# Side-chain swaps in a minibinder for a phage integrase SAM-like domain-containing protein

The target is a bacterial phage integrase SAM-like domain-containing protein.

Target sequence: MENFLFEEFSRRYKITGASSSVKQIYRLINHFLEFVTHKYPYVKKIEMINQDHRNAFYRYLKKKGQQGKISKSYIKDYLYAANKLFKEIGKPELCYDVSKILKSFESIKTIDVTLEEFNNIKTCRRKYGKVIVP

Starting binder sequence: GIQFNITSKKGKLTAYIFEDPNDEEGLIYEVVLEVNMKNGEEDEYEVDAYTKDELIKQLEEYANKTNYKELVDAVIDFIKMVL

Predicted starting complex, target first:
């Protein structure tokens, strides 16, 4: 089921290129528009898309990437698709600096503890006045 | 970034903790909490903050609203230790 803003976008604007690339771009644009209408339900027209919606999507993708739930390659594809949307609707000032954003996806260090283990670490730290980190 | 996984008898809380000085909006401190309780309760809570104190305040407010405050408090204490 496609979003109503996506139907408006698809009717009014045309993305050109190879058929398989265009299908993917439209899919990713639909995902952006679904995000916008879900979070900002009073957005009724393409022209209402603004900096707040752009920044909210940036933050959403960033957090999903930081959690490892979406690949760096998919984030790149999402941002480029959104940039195509912004250019088509006449708002190129909303475009993302994709290379700068991708720098935020550094490696993640994982720490696994039980609540009991962590409480013991805190108790030992207080007793001896030193930081003992696992 | 840091993924801090804390487990108790009641469930598991995963905290993704990130400090990004290049954030376009200046929201340097970012935390996502994923909650998976054994009773089936699930939640995802997100915090963006300009400062460590603001981050901690928002996390404390969240903790007071949950049935798993002890897990959120552990995340807060961890943040105080490492950030």
């Amino acid at each position: 089921m496609e979003n109503f803003l996506f139907e408006e976008f698809s009717r009014r604007y045309k993305i050109t290129g190879a058929s398989s690339s265009v299908k993917q771009i439209y899919r990713l644009i639909n995902h952006f528009l679904e995000f916008v209408t879900h979070k900002y339900p009073y957005v009724k027209k393409i022209e209402m898309i603004n900096q707040d919606h752009r920044n909210a999507f940036y933050r959403y993708l960033k957090k999903k990437g930081q959690q490892g739930k979406i690949s760096k390659s998919y984030i790149k594809d999402y941002l480029y698709a959104a940039n195509k949307l912004f250019k088509e609707i006449g708002k190129p000032e909303l475009c993302y600096d994709v290379s700068k954003i991708l720098k935020s996806f550094e490696s993640i260090k994982t720490i696994d503890v039980t609540l009991e283990e962590f409480n013991n670490i805190k108790t030992c730290r207080r007793k001896y006045g030193k930081v003992i980190v696992p | 970034g840091i993924q801090f996984n804390i487990t108790s008898k009641k469930g598991k809380l995963t905290a993704y903790i990130f400090e990004d000085p290049n954030d376009e909006e200046g929201l340097i401190y970012e935390v996502v909490l994923e909650v998976n309780m054994k009773n089936g309760e699930e939640d995802e809570y997100e915090v963006d903050a300009y400062t460590k104190d603001e981050l901690i305040k928002q996390l404390e407010e969240y903790a007071n609203k949950t049935n798993y405050k002890e897990l959120v408090d552990a995340v807060i204490d961890f943040i105080k230790m490492v950030l």

All structures and changes in binding described here are computed predictions, not measurements.

## The first strand and second helix

The swap N5->Q is predicted to be tolerated, with no clear gain. Binder residue 5 lies in the first strand, whose backbone hydrogen-bonds to target I111 and V113. Glutamine keeps this pairing and still rests against target D112, although the hydrogen bond to D112 disappears. The starting binder remains the parent sequence, the best design so far and the basis for the next variant.

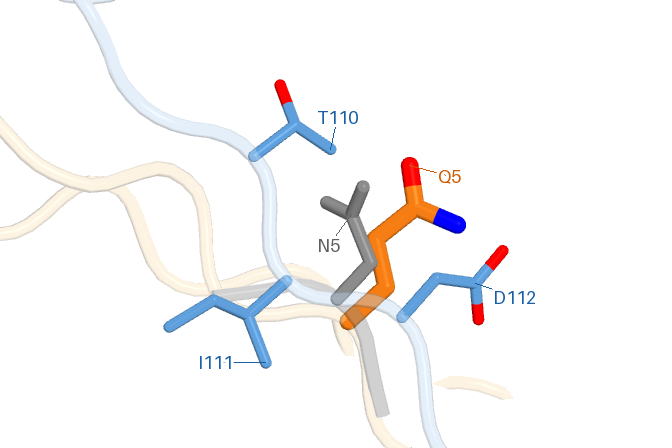
N5->Q near target T110, I111 and D112, with the old side chain in gray, the new one in orange and target residues in blue. The close-ups each come from a single predicted structure, whose polar contacts are dashed; the text counts only contacts that most of the models share.

Combining D77->F and F78->I in the second helix leaves predicted affinity about the same. Binder F77 lies against target F118 and K122 but cannot form the aspartate's salt bridge to K122. Binder I78 keeps target F118 and loses I111, while binder M81 loses its contact with F118. The helix seems to accommodate some rearrangement of its nonpolar face, but neither swap is kept.

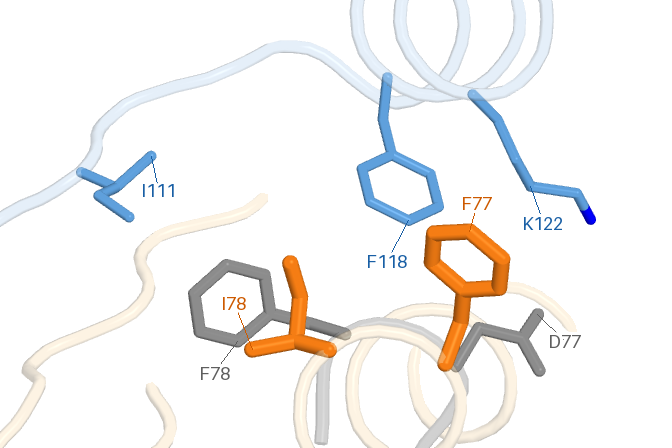
D77->F and F78->I with target I111, F118 and K122.

A variant carrying D23->N, L71->R and F78->R ranks lower and is set aside. It cannot be placed reliably on the target, so only the old contacts offer clues. Binder D23 forms salt bridges with target R59 and K62, binder F78 covers target I111 and F118, and binder L71 has no stable target contact. Neutralizing the loop residue or adding charge to the helix could each be responsible.

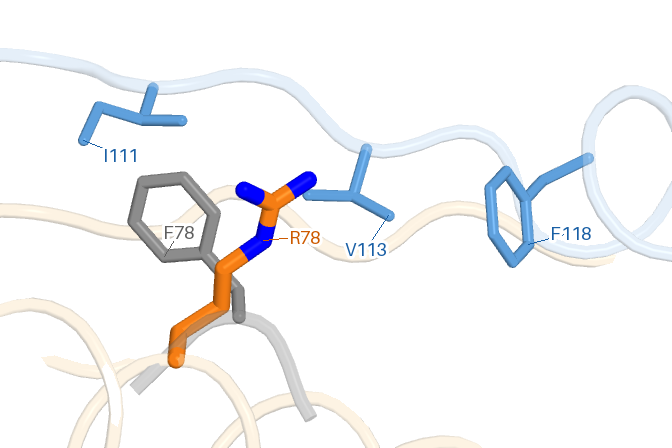
F78->R with target I111, V113 and F118.

Together, I2->F and I6->K are expected to reduce affinity sharply, and the parent sequence stands. No dependable bound structure emerges. In the parent sequence, binder I2 only grazes the target, whereas I6 sits against target V113, L115 and F118. Burying a charged lysine in that hydrophobic patch is a plausible cause, though the phenylalanine may contribute.

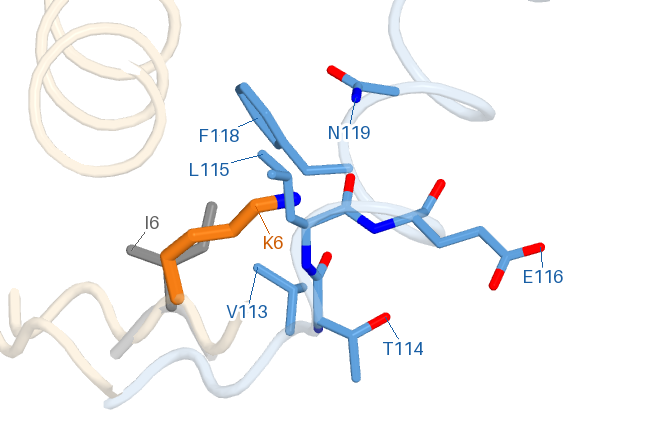
I6->K, with the variant overlaid on the parent sequence's pose, near target V113, L115 and F118.

With I6->V and E34->Q, predicted affinity is essentially unchanged, and neither swap is adopted. The smaller valine still meets target V113 and L115 but no longer reaches F118. In the binder's third strand, Q34 gives up the salt bridge to target K69. Neither lost contact appears essential, and position 6 may cope because it stays hydrophobic.

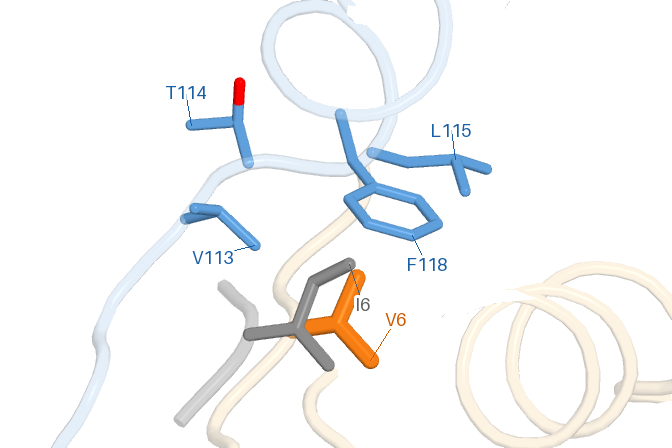
I6->V with target V113, T114, L115 and F118.

## The acidic loop and neighbouring strands

The variant with E24->Y, E30->D and E44->I ranks level with the parent sequence and does not replace it. In the binder loop, Y24 loses the glutamate's salt bridge to target R54 and its contacts with Y58, only brushing Q51 and N55. Binder D30 keeps a salt bridge to target R59 and trades K62 for K63. Binder position 44 makes little contact before or after. The row of basic residues on this target helix seems to offer alternative partners.

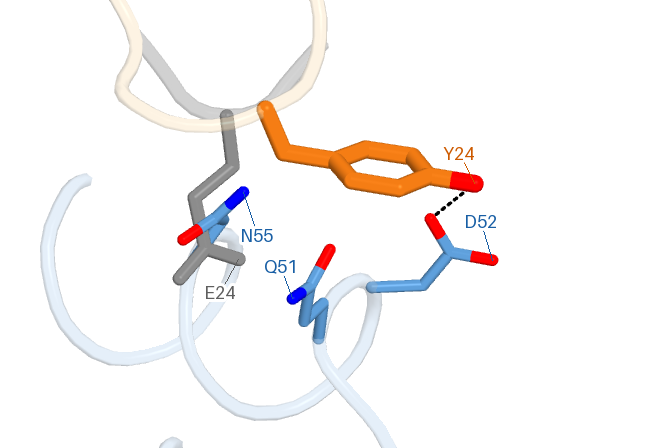
E24->Y, with the old binder overlaid on the new pose, near target Q51, D52 and N55.

Introducing E30->W, Y45->H and N64->D is predicted to be tolerated, without displacing the parent sequence. Binder W30 exchanges salt bridges to target R59 and K62 for packing against R59, K62 and K63, whose long side chains can lie along an aromatic ring. Binder E44 gains a salt bridge to target K63, which may help compensate. Binder positions 45 and 64 have no consistent contact with the target.

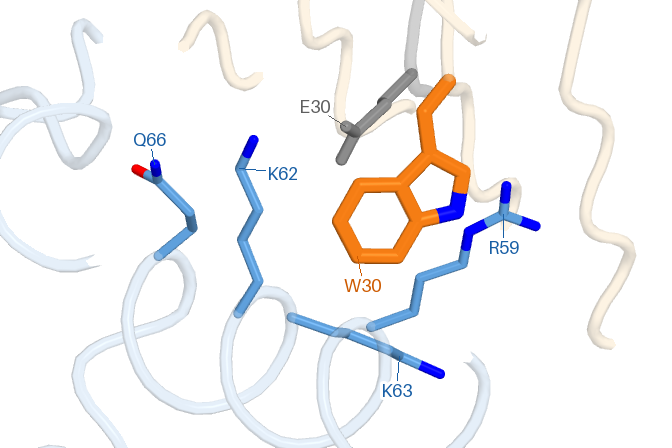
E30->W with target R59, K62, K63 and Q66.

When I6->E, E30->K and E46->A are combined, predicted affinity decreases steeply, and the variant is discarded. Its binding mode is uncertain. The swaps put a charge at the binder position facing target V113, L115 and F118, and remove acids that pair with target R59, K62 and K63. The result resembles that of the variant containing I6->K, but no single swap is isolated.

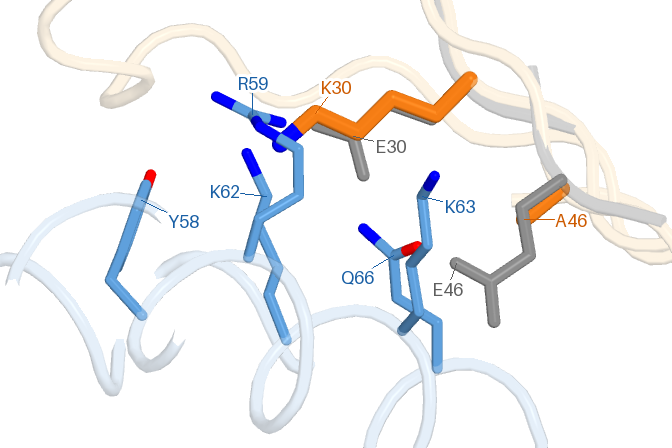
E30->K and E46->A, with the variant overlaid on the parent sequence's pose, near target R59, K62 and K63.

The set N5->Q, E24->P and E25->D is predicted to strengthen binding and becomes the parent sequence. Binder P24 gives up the salt bridge to target R54 and nestles against N55 and Y58. Binder D25 retains contacts with target N55 and R59 despite approaching the acidic D52, and binder D20 takes over from D23 in hydrogen-bonding to target Y58. Binder Q5 preserves the strand contacts. Because N5->Q alone is neutral, the gain probably involves the loop swaps, perhaps through proline restricting the backbone.

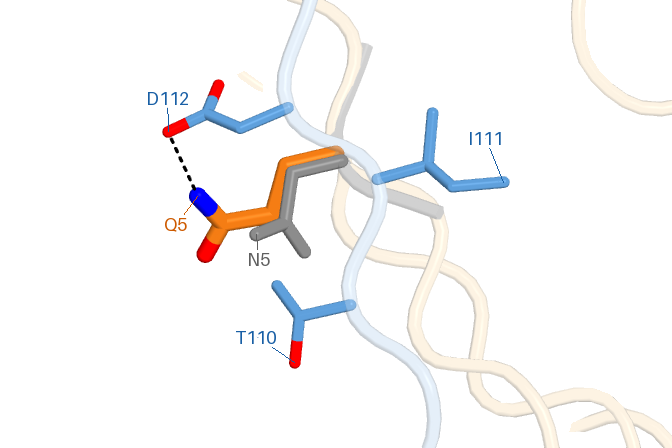
N5->Q with target T110, I111 and D112.

Pairing Q5->K with D23->K is predicted to be damaging, so both are dropped. Binder K5 maintains backbone pairing with target I111 and V113. Binder K23, however, replaces salt bridges to target R59 and K62 with a positive charge near R59, and binder P24 loses its contacts with target N55 and Y58. A disturbed loop is the likelier explanation, although the two swaps are not separated.

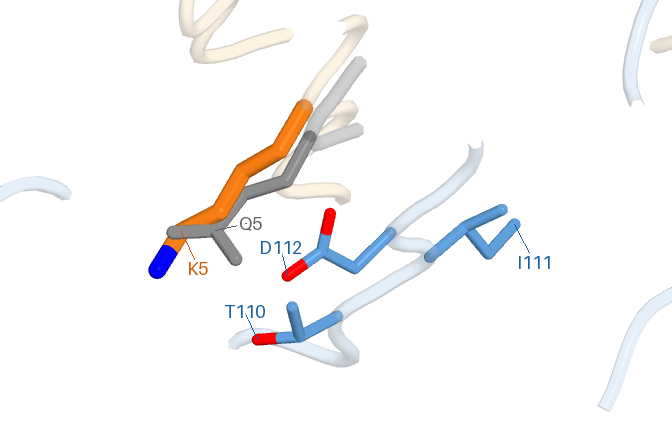
Q5->K with target T110, I111 and D112.

## Across the binder's sheet

On its own, Q3->K is expected to enhance affinity, and it is carried forward. Like the glutamine, binder K3 pairs through its backbone with target K109 and I111 and leans on T110, so its direct contacts do not explain the gain. Farther away, binder D25 no longer sits close to the like-charged target D52, and binder D20 loses packing against target K62.

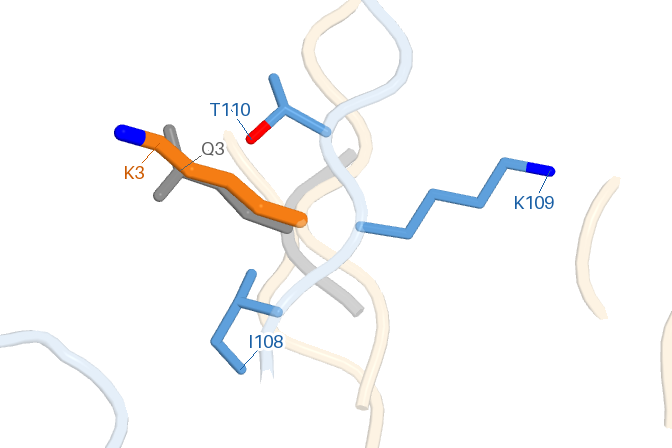
Q3->K with target I108, K109 and T110.

In the fourth strand, D48->Y is predicted to weaken binding and is not retained. The tyrosine touches target R59 but forfeits the salt bridge to target K63. Binder E44 also loses a salt bridge to target K69, and binder G1 a backbone hydrogen bond to target S107. New contacts elsewhere with target K62 apparently fail to compensate, suggesting that a small acid suits position 48 better than an aromatic ring.

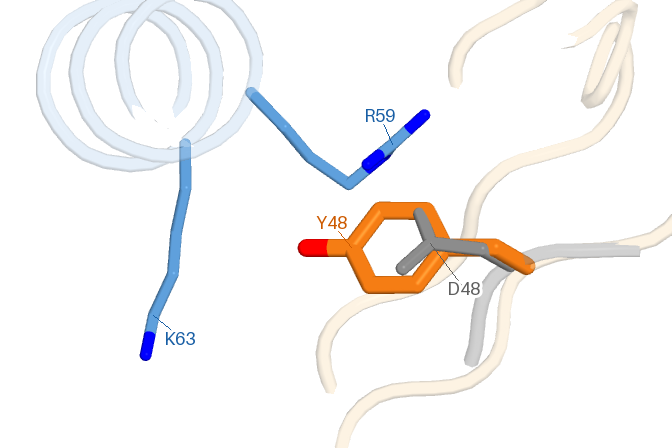
D48->Y with target R59 and K63.

With Y16->F and E30->K, predicted affinity increases, and both enter the parent sequence. Binder F16, in the second strand, lacks the hydroxyl but still lies against target Q67. Binder E30 makes only marginal contact at this stage, and the lysine brings a like charge near target R59, so these contacts give no obvious reason for the gain. Added packing of binder D20 against target Y58 and K62 may help, even as binder D25 loses target N55. Lysine is evidently acceptable here, which casts more suspicion on I6->E or E46->A in the earlier triple swap.

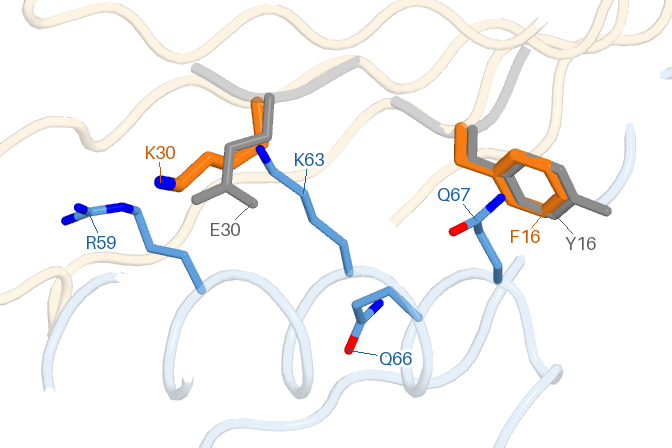
Y16->F and E30->K with target R59, K63, Q66 and Q67.

The fourth-strand swap E46->D is predicted to be advantageous and is kept. Either acid packs against target K63 and forms a salt bridge with it, but aspartate is shorter and may lose less flexibility in doing so. Binder D25 also regains its hydrogen bond to target N55, and binder L27 settles against target R59, so part of the benefit may be indirect.

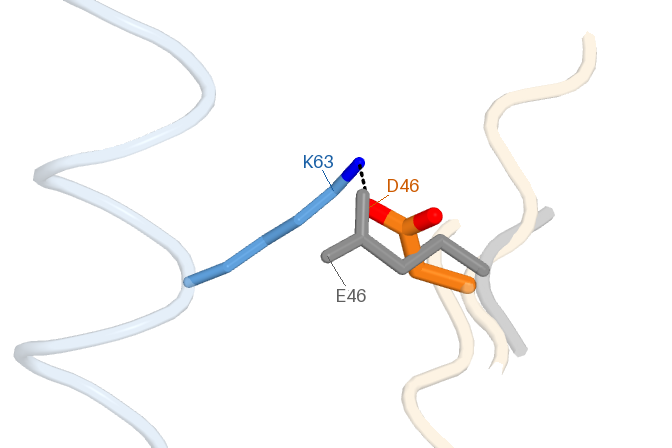
E46->D with target K63.

## The loop facing target Y58 and R59

A variant combining E19->K, P24->D and D25->N ranks far lower, leaving the parent sequence unchanged. Binder residue 19 is peripheral in both forms. Binder D24 hydrogen-bonds to target N55 but lacks the proline's contact with Y58, and binder N25 loses the salt bridge to target R59. The salt bridge from binder D20 to target K62 and the contact of binder L27 with target R59 also vanish, suggesting that the whole loop engages less well.

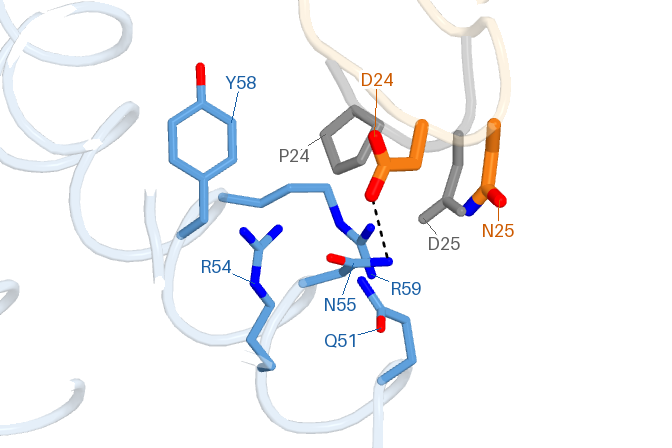
P24->D and D25->N with target R54, N55, Y58 and R59.

The single swap D23->E is expected to reduce affinity greatly and is rejected. In the parent sequence, binder D23 only skims target Y58 and R59. The longer glutamate gains a salt bridge to target K62, but binder D20 loses its hydrogen bond and packing with target Y58, and binder F18 loses target K63. With charge conserved, the penalty probably reflects loop geometry, which may depend specifically on aspartate.

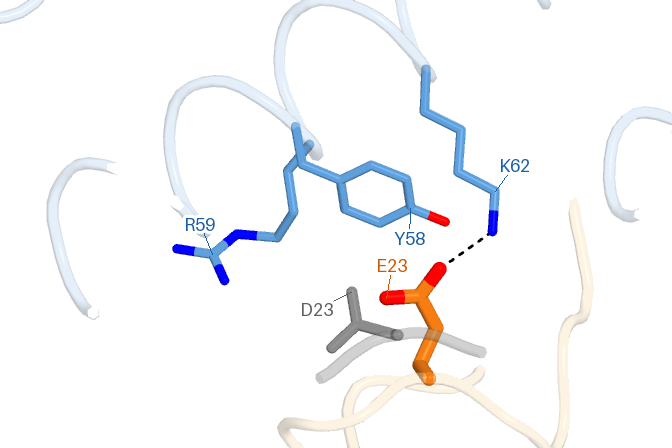
D23->E with target Y58, R59 and K62.

## The whole interface

The best design overall is the variant that adds E46->D, and it ranks far above the starting binder. It also carries Q3->K, N5->Q, Y16->F, E24->P, E25->D and E30->K.

Final binder sequence: GIKFQITSKKGKLTAFIFEDPNDPDGLIYKVVLEVNMKNGEEDEYDVDAYTKDELIKQLEEYANKTNYKELVDAVIDFIKMVL

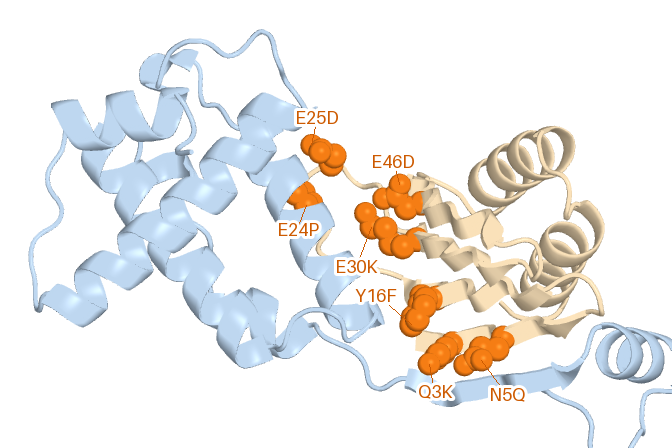
The final complex, with the target in pale blue, the binder in pale orange and side chains that differ from the start as orange spheres.

The predictions favor a binder whose first strand pairs with the target backbone between S107 and L115, using binder positions 1, 3, 5 and 7. Lysine is preferred to glutamine at position 3, and either asparagine or glutamine serves at 5. Binder F4, I6, A74, F78 and M81 provide nonpolar cover for target I111, V113, L115 and F118. Smaller hydrophobic residues are tolerated at binder positions 6 and 78. Charges there are best avoided, since every variant containing one ranks lower, though always alongside other swaps.

Against the target's basic helix, the predictions favor short acids at binder positions 46 and 48 for target K63, and a loop with D20, P24 and D25 engaging target N55, Y58, R59 and K62. Binder position 30 is permissive, accepting acidic, aromatic or basic side chains in the right combination, while an aromatic ring at 16 rests on target Q67. Binder D23 is best left alone, as even glutamate is predicted to be damaging. An extra salt bridge is not expected to help if neighbouring contacts are lost in making it.